Side-chain swaps in a minibinder against a bacterial ferritin-like protein

The target was a bacterial protein containing a ferritin-like domain. The site was a mostly helical surface with an adjoining loop, and the binder was a 74-residue minibinder that laid two helices against it.

Target sequence: MVEMAADGIYEDEREIPVGPLKRTHPPDKASEDNVANISTKELQENLVTELKTWQKTEASAVAFGDKLAQSTDNALIKMVAEIIGTDSARHAKIQQMVIDSLQRGTVTLSPDDLAKVWSSIEEHIRVERDMVKTVKAALTLMKGRKMVIQQYLLEYLMFDEEKHDLLLEKLEGIKSGMYPYG

Starting binder: SELEEVKRRARAALARFRREAMIFITALGEFLKAENGGDSPYTEEDVFEALANFLSAKAELKSILREKFRLERQ

Predicted complex (target, then binder):
């Protein structure tokens, strides 16, 4: 049961309905009743509780990464273990920022905050874009070839750098919303 | 000045980064031609070394850009 082995971390069943499925339960009324009975404060407290539960899952993933890295001498598996552990630790920090924003309102971003660092962030992302161009060229040359481990690692680097571009794009969207005209 | 020195280092690191990228792509391309029955001056180990140098050049450039940012705020 692959789904049961992953049920602590993974979303619920990902079954795609074949056409409109007829539901046998009253989905909208039950949902509306639950929402109508929950105060804004209670909803916020429930979200914080779920985030704290999520943080425990991330802590378990950090511990798993450490154990996996110690269980092998294989350099590639050690790198995968490091990625899992480091990402999970970062996720826990992000979840804490969400909790803090809900409980204290302490996470803010001003146009001046962005202006002070924007050019430096763009310089770094520009380096990443140049790297992505080179990596894409390499992956094109390697397509259908044997260098499987190299392709695996280079694809990870490429996707991670593209994620950095997305982060900047989203920050610029936030900045534009602060100044609707420009 | 310290800022002008770091700008000079950044330009040099950028030039190295671009050069290492070209070396890596060239080595990879020539190595793969040899796998298809051609001759190559590059071994698989040469390709891995070129890849490592390319990644190192990127890391060095980013480190210098962080120092440049620190100095620009003084």
């Amino acid at each position: 049961m692959v789904e049961m082995a992953a049920d602590g971390i993974y979303e619920d069943e990902r079954e795609i309905p074949v056409g409109p499925l007829k539901r046998t339960h009253p989905p909208d009324k039950a949902s509306e009743d639950n929402v109508a009975n929950i105060s804004t404060k209670e909803l916020q407290e429930n979200l914080v509780t779920e985030l704290k539960t999520w943080q425990k899952t991330e802590a378990s993933a950090v511990a798993f990464g450490d154990k996996l890295a110690q269980s092998t001498d294989n350099a590639l598996i050690k790198m995968v273990a490091e990625i899992i552990g480091t990402d999970s630790a970062r996720h826990a920090k992000i979840q804490q920022m969400v909790i803090d924003s809900l409980q204290r309102g302490t996470v803010t971003l001003s146009p001046d905050d962005l202006a002070k660092v924007w050019s430096s962030i763009e310089e770094h992302i520009r380096v990443e874009r140049d790297m992505v161009k080179t990596v894409k060229a390499a992956l094109t040359l390697m397509k259908g070839r044997k260098m499987v481990i190299q392709q695996y690692l280079l694809e990870y680097l490429m996707f991670d750098e593209e994620k950095h571009d997305l982060l900047l794009e989203k920050l610029e969207g936030i900045k534009s919303g602060m100044y609707p005209y420009g | 000045s310290e800022l002008e020195e770091v700008k000079r280092r950044a330009r040099a690191a950028l030039a190295r980064f671009r050069r290492e990228a070209m070396i890596f792509i060239t080595a990879l391309g020539e190595f793969l031609k040899a796998e298809n029955g051609g001759d190559s001056p590059y071994t698989e180990e040469d390709v891995f070394e070129a890849l490592a140098n390319f990644l190192s050049a990127k890391a060095e450039l980013k480190s210098i850009l962080r120092e440049k940012f620190r100095l620009e705020r003084q």

All structures here were computed rather than measured, as was every gain, loss or neutral effect. Each variant was built on, and compared with, the best design so far, which I call the reference. Residues numbered above 100 belong to the target, and the rest to the binder.

The first variant changed Phe48 to Asn on the binder's second helix, where the ring had rested against the target's Gln150. Once Asn was introduced, the predicted interaction strengthened, and this became the reference. Asn48 hydrogen-bonded to Gln150, so a polar partner probably suited that amide better than an aromatic ring did.

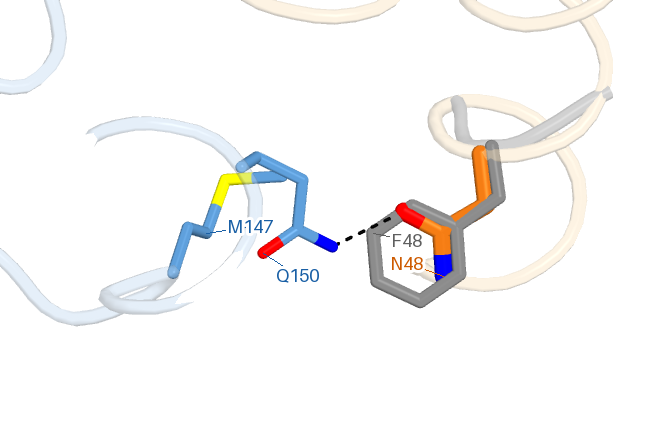
Phe48 to Asn near the target's Met147 and Gln150, with the old side chain in gray, the new one in orange and target residues in blue. The close-ups each come from a single predicted structure, whose polar contacts are dashed; a bond that most other predictions lack is treated as absent in the text.

Next came Ile25 to Val together with Lys62 to Tyr. Ile25, on the first helix, had packed against the target's Thr134, Ala137 and Ala138, while Lys62, on the second, lay against His124 and Val127 and salt-bridged to Glu128. This form was predicted to perform far worse than the reference. It gave no reliable bound model, so lost packing and lost charge were both only suspects.

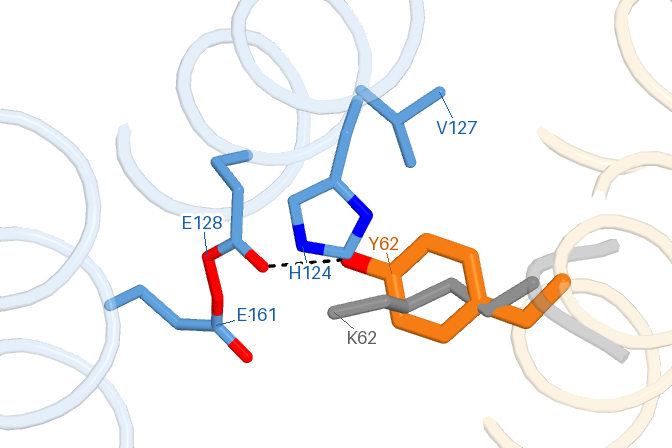
Lys62 to Tyr with the target's His124, Val127, Glu128 and Glu161.

Asn36, on the first helix, only grazed the target's Arg145. The short version for Asn36 to Asp: likely better binding, and the swap was kept. Asp36 formed a salt bridge with Arg145, suggesting the benefit came from adding a complementary charge with almost no change in size.

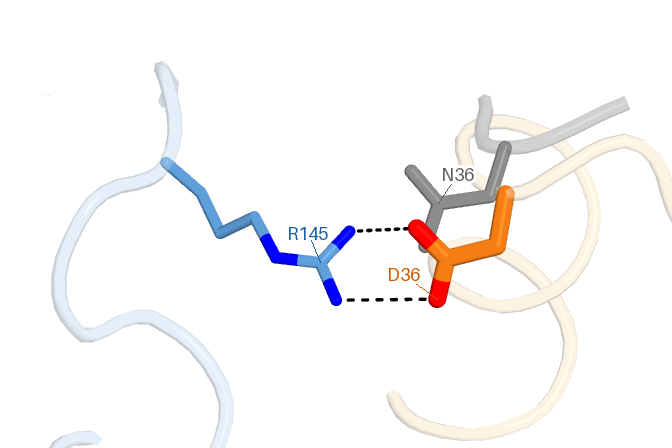
Asn36 to Asp beside the target's Arg145.

Phe31 to Trp enlarged a first-helix ring that sat on the target's loop residue Met147. The modelled interaction weakened sharply. Trp31 still reached Met147, and the binder's Arg18 gained a salt bridge to Asp130, but Leu28 left Met147 and Asn48 lost its hydrogen bond to Gln150. The larger ring may have crowded its neighbors in this setting.

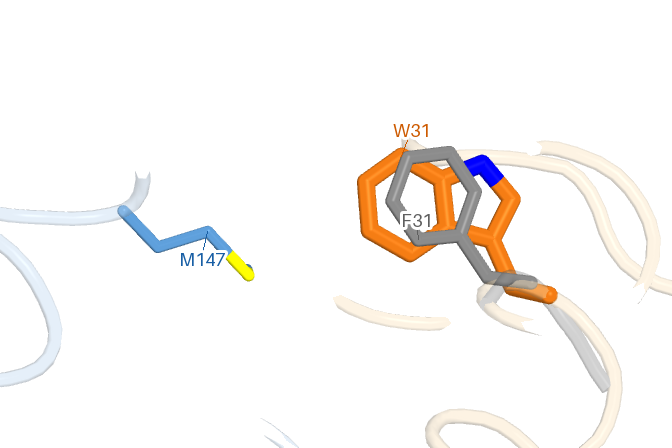
Phe31 to Trp at the target's Met147.

Phe17 to Val shrank a first-helix residue that covered the target's Val127, Asp130 and Met131. The Val form performed far worse than the reference in the predictions. No trustworthy docked arrangement emerged, though a short, branched side chain plausibly could not span the same surface.

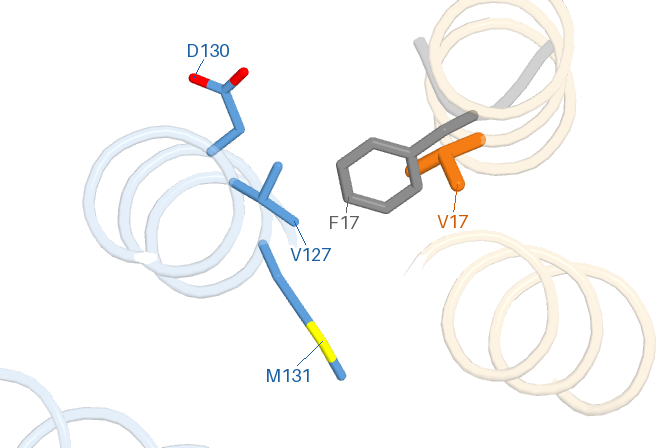
Phe17 to Val with the target's Val127, Asp130 and Met131.

Lys58 to Tyr and Leu61 to Val came together on the second helix. Lys58 had lain against the target's Met131 and salt-bridged to Glu161, while Leu61 touched Val127. In short, binding likely improved, and both swaps entered the reference. Tyr58 spread over Val127, Glu128, Met131 and Glu161, hydrogen-bonding to the last. Val61 stayed on Val127, and the binder's Lys62 picked up a salt bridge to Glu161. A broad ring with a polar tip seemed to suit this mixed surface, but neither swap was tested alone.

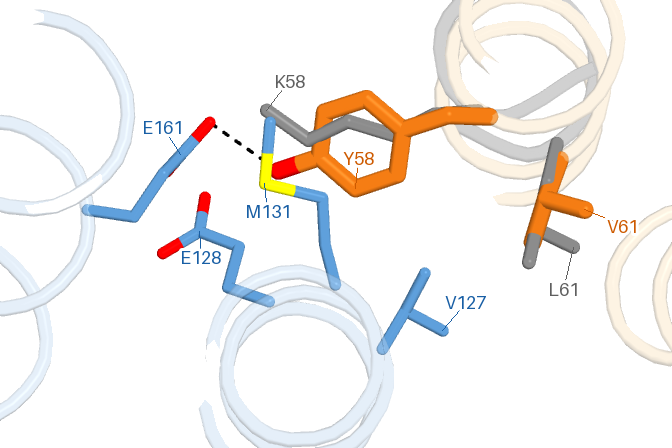
Lys58 to Tyr and Leu61 to Val among the target's Val127, Glu128, Met131 and Glu161.

Ile25 to Arg put a charge where Ile had met the target's Thr134, Ala137 and Ala138. With Arg introduced, the computed interaction weakened. Arg25 kept Thr134 but lost the alanines, whose methyl groups presumably wanted a nonpolar partner.

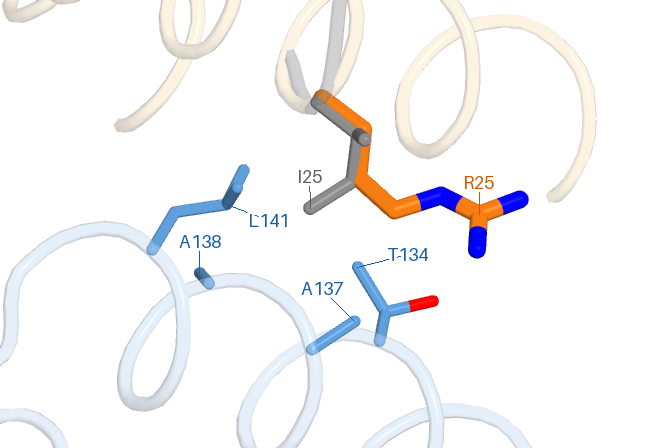
Ile25 to Arg facing the target's Thr134, Ala137, Ala138 and Leu141.

Arg73 to Lys altered the end of the second helix, where Arg had no lasting contact with the target. The Lys form was predicted to perform on a par with the reference, which stayed in place. Lys73 made no stable contact either, so the swap probably had little to affect.

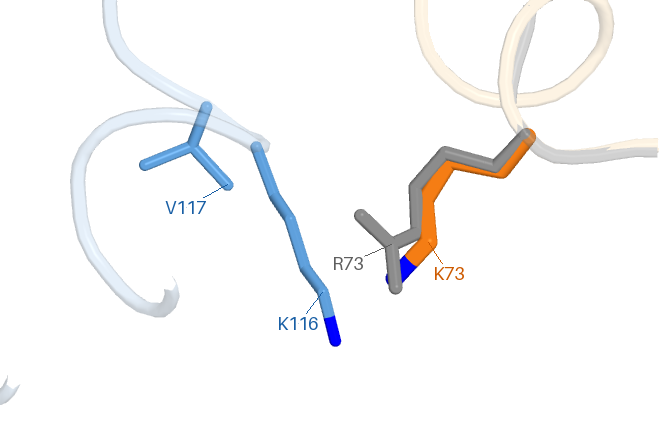
Arg73 to Lys near the target's Lys116 and Val117.

Ile23 to Glu, on the first helix, was paired with Arg73 to Gln. Neither original residue consistently touched the target. The short version: likely no change in binding, and the pair was not kept. Glu23 stayed clear of the target, Gln73 just brushed its Lys116, and the binder's Lys62 lost its bridge to Glu161. Both positions appeared peripheral.

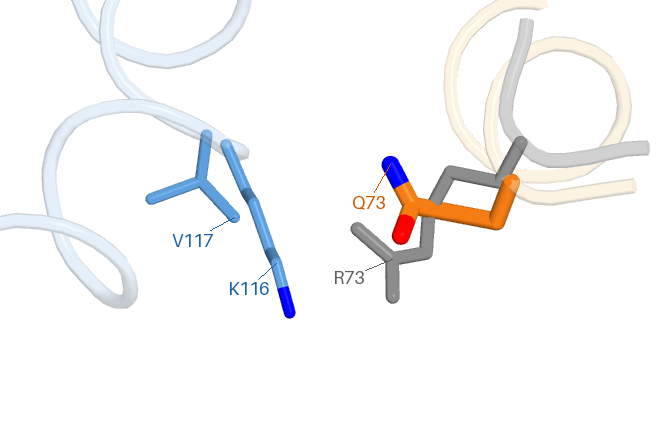
Arg73 to Gln near the target's Lys116 and Val117.

Ile25 to Leu reshaped the side chain lying on the target's Thr134, Ala137 and Ala138. The modelled interaction persisted essentially unaltered, and the reference retained Ile. Leu25 covered the same residues, suggesting that size and nonpolar character mattered more than exact branching.

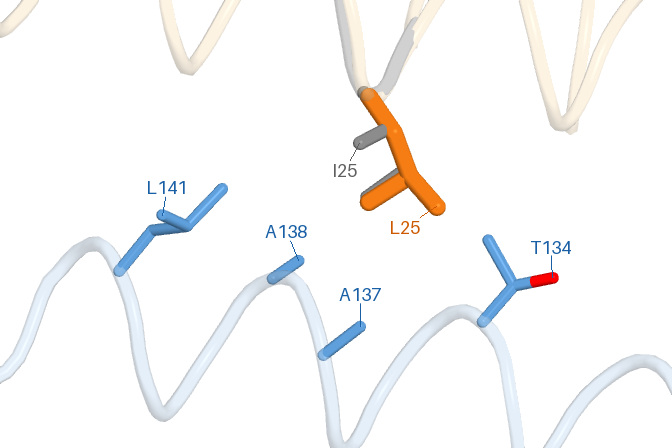
Ile25 to Leu facing the target's Thr134, Ala137, Ala138 and Leu141.

Another variant combined Ile25 to Gln, Leu32 to Asp and Phe69 to His. Ile25 had covered the target's Thr134, Ala137 and Ala138. Leu32, on the first helix, packed against Leu141, Met142 and Arg145, with a backbone hydrogen bond to Arg145, and Phe69, on the second, rested on Val117 and Ser120. This form was computed to perform far worse than the reference. Asp32 salt-bridged to Arg145 and His69 hydrogen-bonded to Ser120, but Gln25 held only Thr134, and the binder's Ala21 lost that residue. The new polar links apparently could not repay the lost nonpolar packing, though no single swap could be blamed.

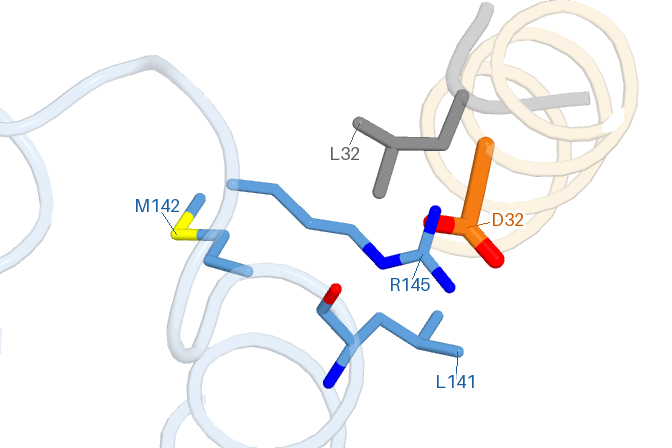
Leu32 to Asp with the target's Leu141, Met142 and Arg145.

Ala21 to His replaced a first-helix methyl group that sat against the target's Thr134. Put briefly, binding was likely much worse. His21 packed against and hydrogen-bonded to Thr134, and the binder's Phe24 also reached it. These contacts did not explain the drop, although the ring may have been too bulky for the gap.

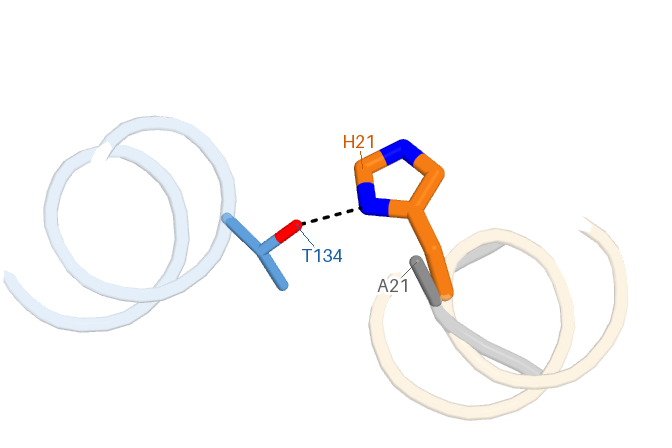
Ala21 to His against the target's Thr134.

Phe17 to Gln exchanged a ring, now lying on the target's Asp130 and Met131, for a flexible amide. The predicted interaction weakened. Gln17 scarcely reached Met131. Together with the Val result, this suggested a need for a broad nonpolar face.

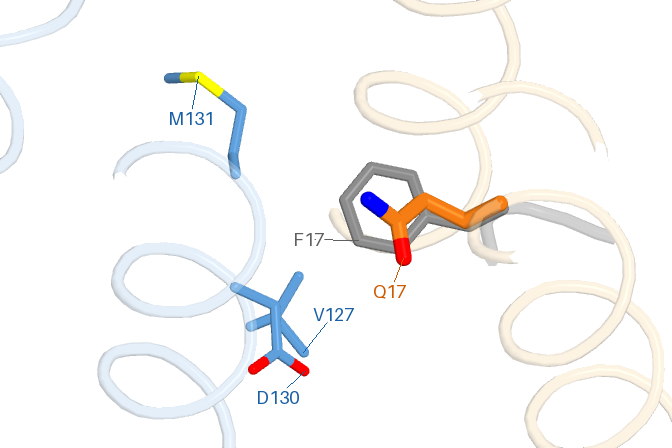
Phe17 to Gln with the target's Val127, Asp130 and Met131.

Phe31 to Trp was then combined with Leu32 to Gly and Arg73 to Gln. Phe31 had touched the target's Met147, Leu32 had engaged Leu141, Met142 and Arg145, and Arg73 had no regular partner. This form was predicted to outperform the reference and replaced it. Trp31 lay on both Arg145 and Met147, while Gly32 only skimmed Arg145 and Gln73 skimmed Lys116. Elsewhere in the binder, Ile25 gained Leu141, Glu44 gained Met147 and Phe54 lost Met131. Since Trp31 alone had fared badly, removing the neighboring Leu may have made room for it, though the contributions were not separated.

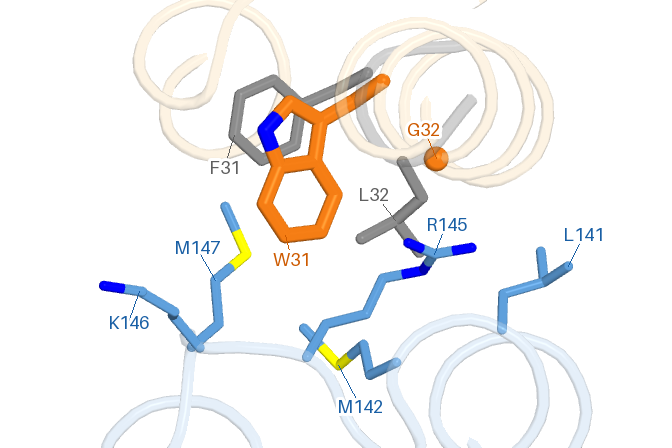
Phe31 to Trp and Leu32 to Gly with the target's Leu141, Met142, Arg145, Lys146 and Met147.

Phe54 to Ala removed a second-helix ring that packed on the target's Thr134. The upshot: likely much worse binding. Ala54 no longer held the target, and although the binder's Arg18 bridged to Asp130, the contacts of Ile25 with Leu141, Trp31 with Arg145 and Glu44 with Met147 disappeared. The ring probably helped seat the whole binder.

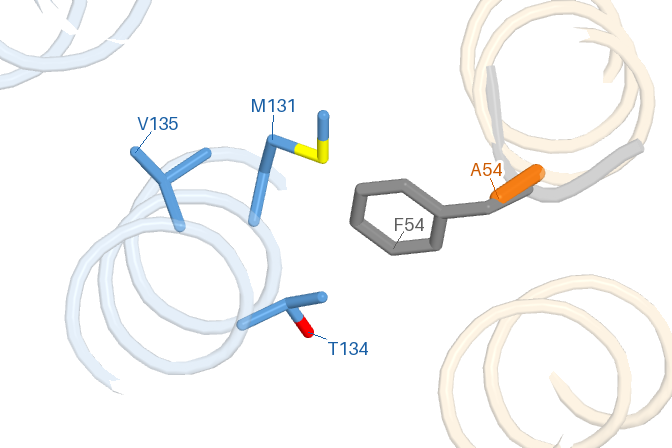
Phe54 to Ala near the target's Met131, Thr134 and Val135.

Glu44 to Asp shortened a second-helix acid that leaned on the target's Met147. The computed interaction remained about the same, so Glu stayed. Asp44 kept Met147 and salt-bridged to Lys146, while the binder's Glu35 reached Arg145 and Phe54 reached Val135. Why these additions brought no clear gain was not evident.

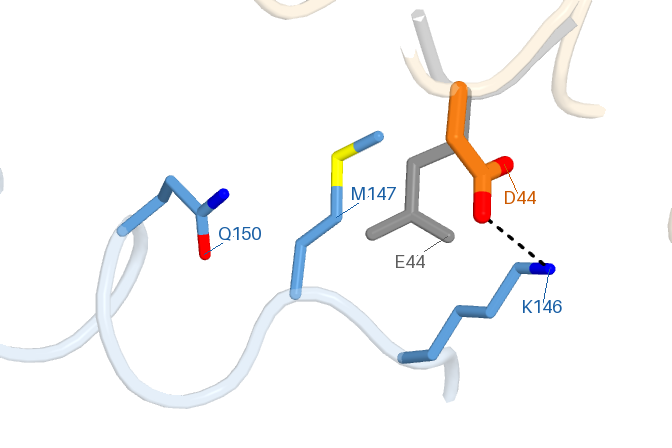
Glu44 to Asp near the target's Lys146, Met147 and Gln150.

Leu51 to Ala came with Lys62 to Phe, both on the second helix. Leu51 had packed against the target's Gln150 and Leu154, and Lys62 had bridged to Glu128 and Glu161. This form was predicted to perform far worse than the reference. Ala51 lost contact, and Phe62 lay on His124 and Val127 without the salt bridges. The binder's Arg18 gained Asp130 and Phe54 regained Met131, but Ile25 lost Leu141, Trp31 lost Arg145 and Glu44 lost Met147. Either a cavity or the missing charge could have been responsible.

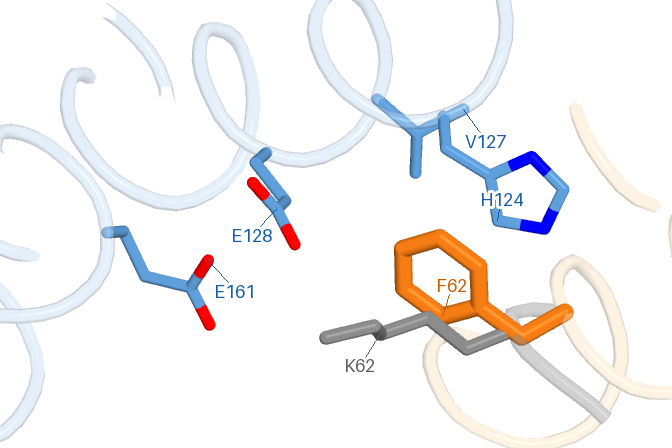
Lys62 to Phe with the target's His124, Val127, Glu128 and Glu161.

The best design overall carried Phe31 to Trp, Leu32 to Gly, Asn36 to Asp, Phe48 to Asn, Lys58 to Tyr, Leu61 to Val and Arg73 to Gln. It was predicted to bind far better than the starting design, with a confidently modelled interface.

Final binder: SELEEVKRRARAALARFRREAMIFITALGEWGKAEDGGDSPYTEEDVNEALANFLSAYAEVKSILREKFRLEQQ

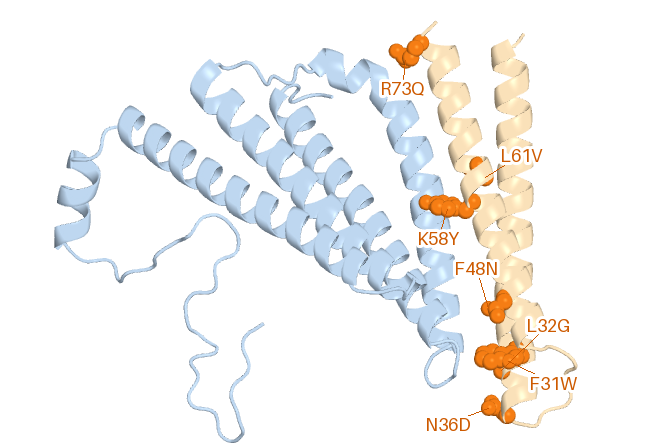
The final complex, with the target in pale blue, the binder in pale orange and side chains that differ from the start as orange spheres.

For this target, the predictions favored a nonpolar center with matched polar partners around it. On the binder, that meant Phe17 over the target's Met131, small Ala21 and aromatic Phe54 at Thr134, and Ile or Leu at 25 over Ala137 and Ala138. Phe24 and Leu28 extended this packing but were never varied. Around it, the predictions favored Asp36 for the target's Arg145 and Asn48 for Gln150. Tyr58 with Val61 suited the surface around Val127 and Glu161, while Trp31 was favored only alongside Gly32 and Gln73.

The swaps to avoid, by these predictions, were shrinking Phe17 or Phe54, putting Gln at 17 or Arg at 25, and placing a bulky ring at 21. Leu51, Phe69 and Lys62, which faced the target's acids, also looked worth keeping, though they were changed only in combinations. Extra hydrogen bonds or salt bridges did not by themselves guarantee better predicted binding, especially when packing was given up to make them.